Side-chain swaps in a minibinder against a Moritella orphan protein

A tyrosine just short of the target's C terminus marks one end of this site, a largely helical surface with hydrophobic patches and charged residues around them. The target is an orphan protein from an unclassified Moritella, possibly just one domain of it, and the binder has 84 residues. Nothing here has been tested at the bench, so structures and binding effects alike are computed.

Target sequence: MTIQNILLLITIATLTACSTPEEQSTYAYQHYKEQYIQFANILTECGNKRKKTLSDSTIDILKTLPQDSIEGFGHVINLADRKCMANIYRDFMESLLLAEVENYKNGHSVIEHELLIIKKIQFMDLYLPAKRKFEHLPADTQKALLSIQEMQEPFDGLDALERAWPKIYGVE

Starting binder: MSPLVRIIKSQLKDYLWFYFFSSDDPDGKFDDDEDDFIDELIKILKEYSDDPEEVDRVERLVERLAKLPRSERKKRMREVFKIL

Here is the predicted structure of the unmutated complex.
Amino acid sequence: MTIQNILLLITIATLTACSTPEEQSTYAYQHYKEQYIQFANILTECGNKRKKTLSDSTIDILKTLPQDSIEGFGHVINLADRKCMANIYRDFMESLLLAEVENYKNGHSVIEHELLIIKKIQFMDLYLPAKRKFEHLPADTQKALLSIQEMQEPFDGLDALERAWPKIYGVE
Amino acid sequence: MSPLVRIIKSQLKDYLWFYFFSSDDPDGKFDDDEDDFIDELIKILKEYSDDPEEVDRVERLVERLAKLPRSERKKRMREVFKIL
Repeated sequence: MTIQNILLLITIATLTACSTPEEQSTYAYQHYKEQYIQFANILTECGNKRKKTLSDSTIDILKTLPQDSIEGFGHVINLADRKCMANIYRDFMESLLLAEVENYKNGHSVIEHELLIIKKIQFMDLYLPAKRKFEHLPADTQKALLSIQEMQEPFDGLDALERAWPKIYGVE
Repeated sequence: MSPLVRIIKSQLKDYLWFYFFSSDDPDGKFDDDEDDFIDELIKILKEYSDDPEEVDRVERLVERLAKLPRSERKKRMREVFKIL
């Protein structure tokens, strides 16, 4: 084994360490897959927290608000969910974007079908429409809704609506 | 249950809740855009769920809800969340 053969082996090893476009796309999808498992787990955890009903005192506060407050309720629920999911949601959304960018640059991915389905679901995300409805409320109503402490963590939104506005939601 | 199905079911609940509950539309009808969203979510659930009886129950219930006035749909939303 000569010094020349050792240098050749080092050169080959360094060249094989460089990723190809397809290898970068595969890596991005593997990273994305790891993040979407964490996202699914946090959805389950935060979804279980949505089983918690609000206290009677919080319901009494909601009853004092204008009925138009119903139009902003989706935004309040979304904020509680985003806070519960925290960095896991942002890490997942970043990984999805990075996988899409690599797919666009290179045209292919190993797990393209699943990525397309998750992209479709995320494009149906209603966060901005719900936020717009909330922002059309009077400023005092917005402030009151955002100040309710029990609604800063996931809660049973259907139970809250039924108890606060029973005539509208069919509890009579 | 696979991670993908868990994500689909969670998103389906949020979309159904938003379209059925968050609007105070006095007309009480289920418009064409809401129908398209629900149909698409059911199609995705059909493709990826490994429980065809669950999918069939969800599809039948949602199809019934889509034909009801909004006030009647609100009364049935708890049934949908029990299935999902």

The binder's first helix lies along the site, with Ile7 on a hydrophobic patch and Trp17 against target Phe73, Ile77 and Leu161. Its second helix meets target His113 to Met124, and its fourth faces target Leu158 and that tyrosine, Tyr169. Each step is compared with the reference, meaning the best design so far.

Ile7Trp, Glu47Leu and Arg78Ser are evaluated together, and the predicted effect on binding is strongly unfavorable. In the reference, Ile7 sits against target Tyr36, Phe39, Ala40, Leu43 and Ile118, Glu47 hydrogen-bonds to target His113, and Arg78 pairs with target Glu162. The variant cannot be placed reliably. An oversized indole and the loss of two polar partners are all plausible causes.

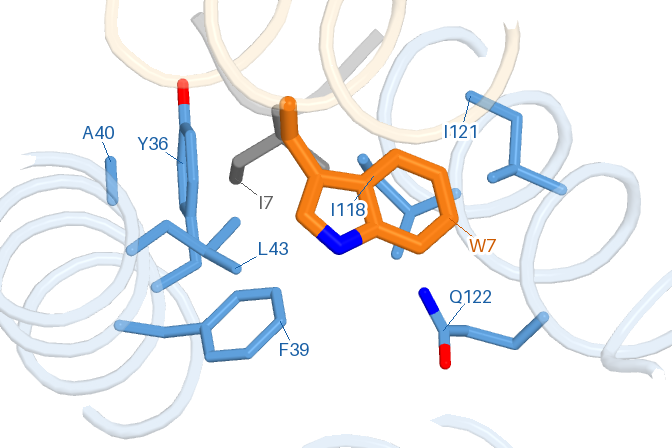
Ile7Trp overlaid on the earlier pose near target Tyr36, Phe39, Leu43 and Ile118, with the old side chain gray, the new one orange and target residues blue. The close-ups each come from a single predicted structure, whose polar contacts are dashed; the text follows the consensus of the predictions, so the two can differ.

With Phe21Thr and Met77Ile, binding is expected to stay level. Thr21 replaces ring packing on target Tyr169 with a backbone hydrogen bond, while Ile77 rests on target Leu158, which methionine only grazes. The trade looks even, and neither swap is kept.

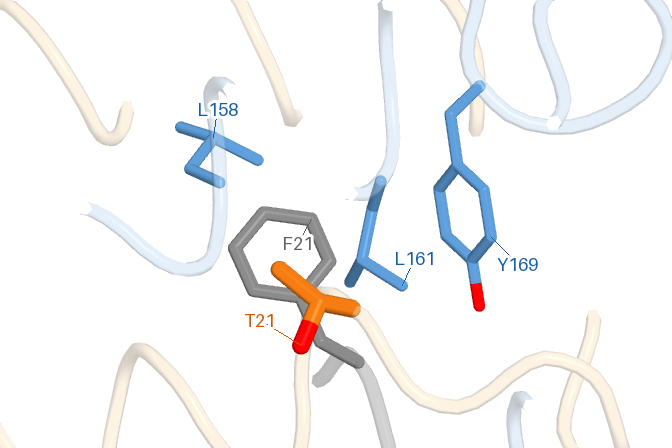
Phe21Thr beside target Leu158, Leu161 and Tyr169.

Glu40Gln with Phe81Val seems to leave predicted affinity intact. The salt bridge to target Lys120 becomes a hydrogen bond, and the smaller Val81 still reaches target Leu158. Neither the charge nor the ring appears essential, and the reference stands.

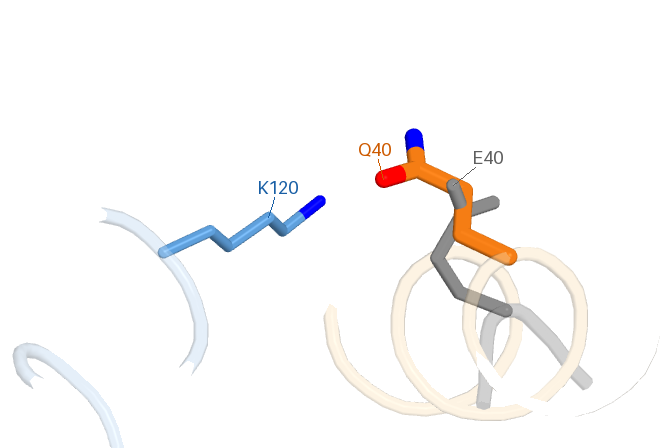
Glu40Gln and target Lys120, with the old binder overlaid on the new pose.

The binder bearing Leu4His and Ser23Arg performs like the reference in the prediction. Position 4 gives up target Ile118 but lies against target Tyr36 and hydrogen-bonds to it and to Glu114, which may compensate. Arg23, like the serine, hardly reaches target Lys133. Both swaps are dropped.

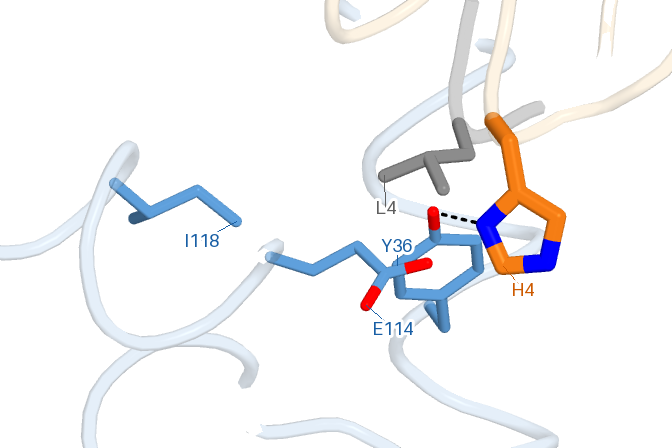
Leu4His among target Tyr36, Glu114 and Ile118.

With Asp14Phe and Ser22Gln introduced, modelled affinity holds steady. Asp14 has a mixed environment, paired with target Arg50 but close to the like-charged Asp81. Phenylalanine exchanges both for packing on target Asn78 and Leu126, and Gln22 adds hydrogen bonds to target Ile70 and Lys133. The new contacts bring no net gain, so the reference is unchanged.

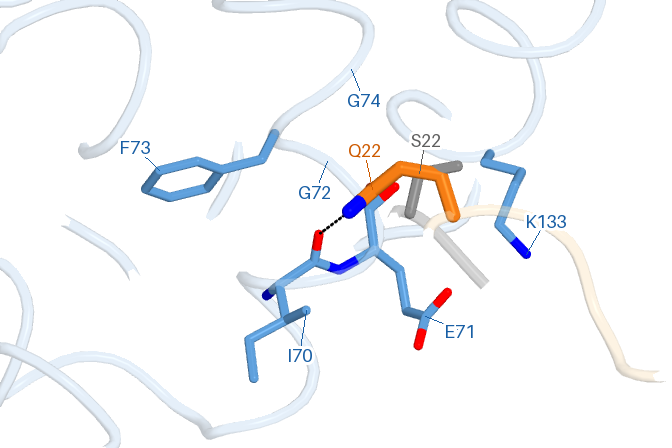
Ser22Gln near target Ile70, Glu71 and Lys133.

For Ser10Leu with Arg78Lys, the computed verdict on binding is unfavorable, and the variant has no dependable pose. Leucine may crowd target Leu43, where the small serine sits. Lysine keeps the charge of Arg78 but may not reproduce its fit against target Leu158 and Glu162. Either could be responsible, and both are discarded.

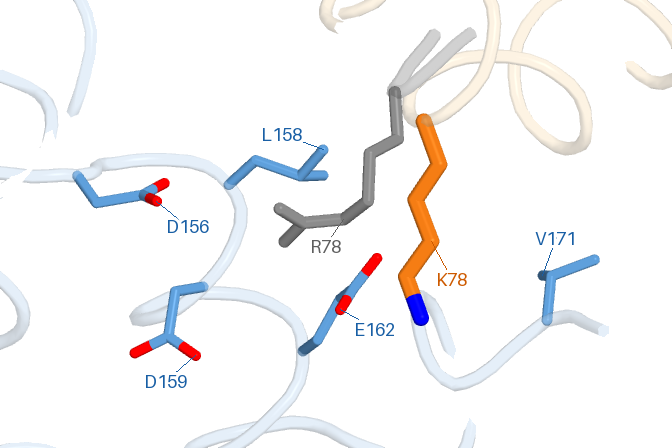
Arg78Lys with target Asp156, Leu158, Asp159 and Glu162.

Once Ser71Lys and Lys74Ile are in, binding is expected to increase sharply. Ser71 has no consistent partner, whereas Lys71 reaches target Ile168 and Glu172. Ile74 keeps the contact with target Tyr169 and adds Glu162, and binder Arg70 now settles on target Ile168 and Tyr169. The fourth helix appears better seated, though the credit cannot be divided. This becomes the reference.

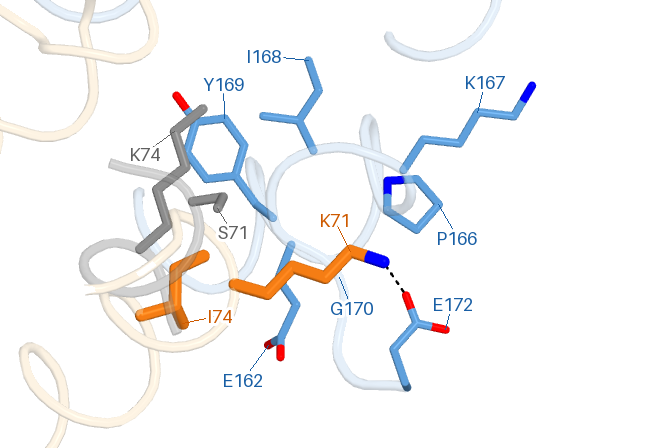
Lys74Ile and Ser71Lys near target Glu162, Ile168, Tyr169 and Glu172, with the old binder overlaid on the new pose.

Ser23Tyr with Lys71Ile seems to diminish predicted affinity. Ser23 now hydrogen-bonds to target Glu71, and tyrosine loses that bond. Ile71 holds on to target Ile168 but not Glu172, and binder Arg70 slips off Ile168. Both swaps remove a partner for an acidic residue, which may be the cost. Neither is kept.

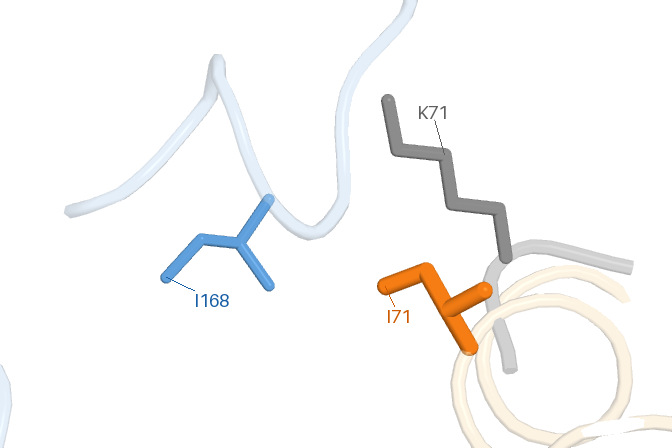
Lys71Ile beside target Ile168, with the old binder overlaid on the new pose.

The binder bearing Arg6Ile and Asp14Lys is predicted to outperform the reference. Ile6 gives up a hydrogen bond to target Asn41 but covers Leu43 as well as Ala40, a good match for an aliphatic side chain. Lys14 ends both the salt bridge to target Arg50 and the repulsion from Asp81, while making little contact itself. Since Asp14Phe also removed that repulsion in a level step, relief of charge may not be the whole explanation. Both swaps carry forward.

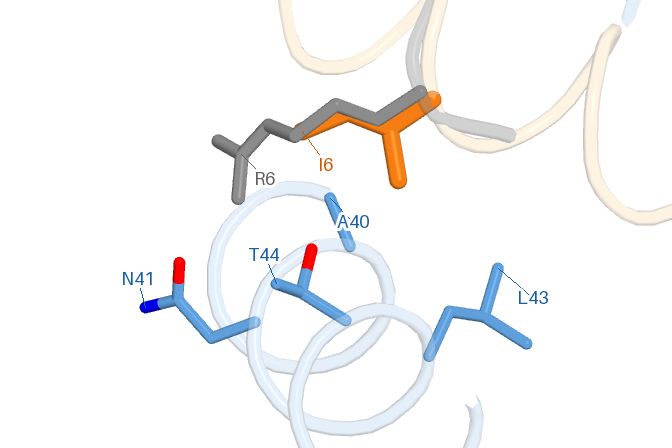
Arg6Ile next to target Ala40, Asn41, Leu43 and Thr44.

With Leu4Tyr and Ile7Val introduced, modelled affinity falls steeply. Tyr4 gains a hydrogen bond to target Glu114, but loses leucine's backbone bond to Tyr36 and its contact with Ile117. The shorter Val7 no longer reaches target Ile118. Looser packing on these two isoleucines is a reasonable guess at the cause, and the reference stays.

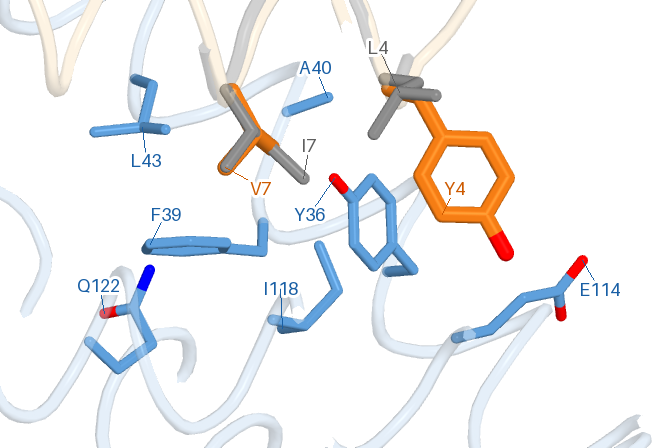
Ile7Val and Leu4Tyr among target Tyr36, Phe39, Leu43, Glu114 and Ile118.

Phe21Thr, Phe37Asn and Tyr48Glu are evaluated together, and the predicted call is favorable. Thr21 keeps target Leu161, leaves Leu158 and again makes a backbone hydrogen bond to Tyr169. Asn37 largely lets go of target Met124. Glu48 retains the packing on target His113 and Ile117 and adds a hydrogen bond to the histidine, while binder Ser23 gains bonds to target Glu71. Better polar pairing may explain it, but Phe21Thr was earlier part of a level step and no swap is isolated. All three enter the reference.

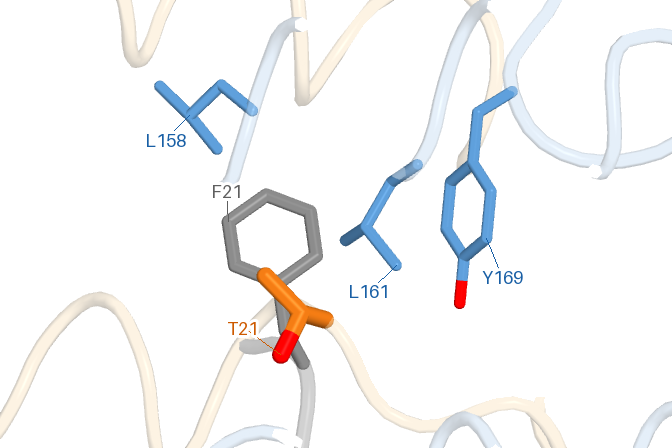
Phe21Thr with target Leu158, Leu161 and Tyr169.

With Ser23Arg and Leu41Lys, binding is expected to decrease. Ser23 touches target Ile70 and bonds to Glu71, Leu41 rests on target Met124, and neither replacement finds a stable partner. Ser23Arg was tolerated earlier, when the serine had little contact to lose, so any cost probably depends on context. Both are dropped.

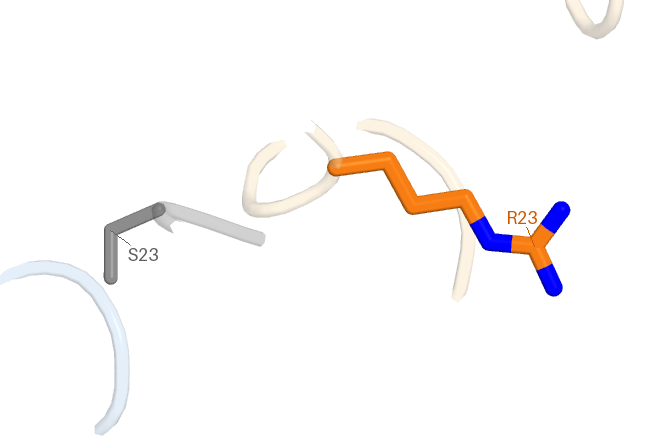
Ser23Arg, with the old binder overlaid on the new pose and no target residue near enough to draw.

Ser10Asp with Tyr15His seems to leave computed affinity where it is. Asp10 stays on target Leu43 and adds a salt bridge to Arg50. His15 reproduces the tyrosine's packing on target Met124 and Leu126 and its bond to the Met124 backbone, although binder Gln11 loses its own bond there. These effects may cancel, and the reference stands.

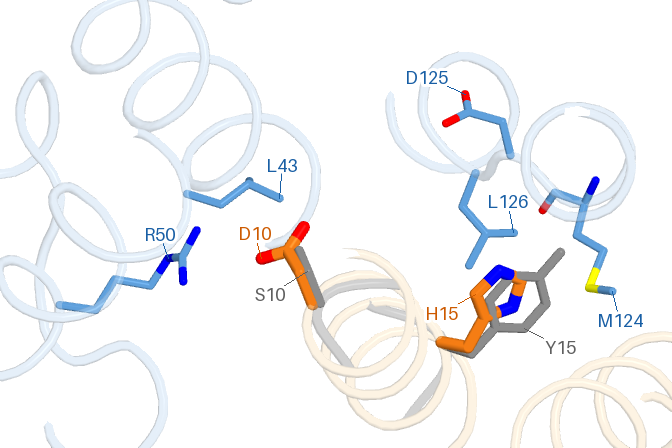
Tyr15His and Ser10Asp near target Leu43, Arg50, Met124 and Leu126.

The binder bearing Tyr15His and Ile44Phe is predicted to match the reference. Histidine again stands in for tyrosine, and Gln11 again loses its bond. Phe44 keeps target Ile117 and extends to Lys120, but binder Glu48 no longer lies against target His113. The extra bulk seems tolerated without being useful, and neither swap is adopted.

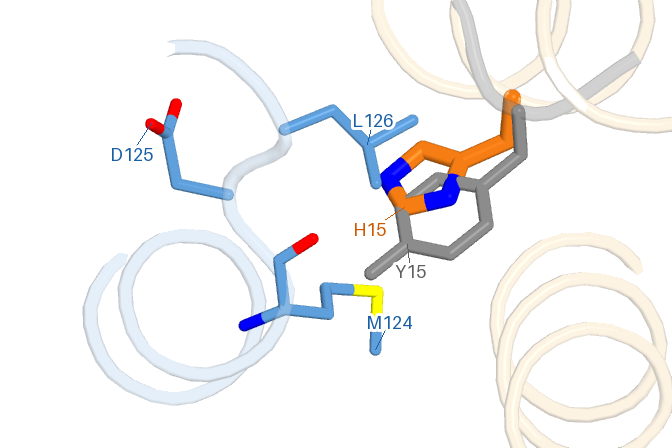
Tyr15His beside target Met124, Asp125 and Leu126.

With Ile6Tyr and Leu41Lys introduced, predicted affinity drops a long way. Tyr6 leaves target Ala40, lying on Leu43 and Thr44 and bonding to the Leu43 backbone. Lys41 does touch target Met124 here, but binder Gln11 and Tyr15 each lose an interaction with it. A charge beside the methionine and a bulky ring at position 6 are both suspects, and neither is kept.

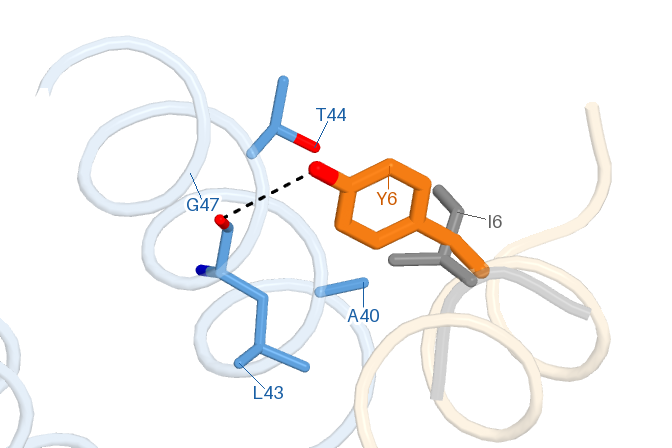
Ile6Tyr near target Ala40, Leu43 and Thr44.

The best design overall carries Arg6Ile, Asp14Lys, Phe21Thr, Phe37Asn, Tyr48Glu, Ser71Lys and Lys74Ile. It is predicted to bind far better than the start, with a confidently modelled interface.

Final binder: MSPLVIIIKSQLKKYLWFYFTSSDDPDGKFDDDEDDNIDELIKILKEESDDPEEVDRVERLVERLAKLPRKERIKRMREVFKIL

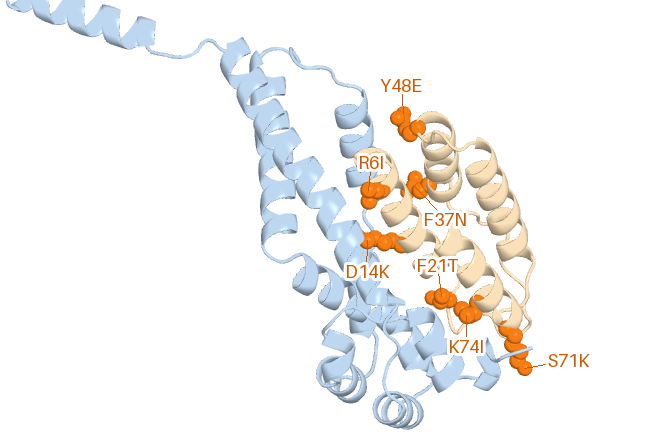
The final complex, with the target pale blue, the binder pale orange and side chains that differ from the start as orange spheres.

For this target, the predictions favor medium-sized aliphatic side chains at binder positions 4, 6 and 7, covering target Tyr36, Ala40, Leu43 and Ile118. Binder Trp17 and Phe18 supply broad aromatic packing, though neither was varied, and position 15 accepts tyrosine or histidine against target Met124. On the fourth helix, the favored set is Lys71 and Ile74 by target Tyr169, with Arg78 pairing with target Asp156 and Glu162. Polar partners suit the edges: binder Ser23 for target Glu71, Glu48 for target His113, and the Thr21 backbone for target Tyr169.

The predictions argue against resizing Ile7, replacing Arg78, putting tyrosine at binder positions 4 or 6, adding bulk at 23 once the serine is engaged, or placing lysine at 41. Each of these was tried only alongside other swaps, so treat them as cautions rather than individually established penalties.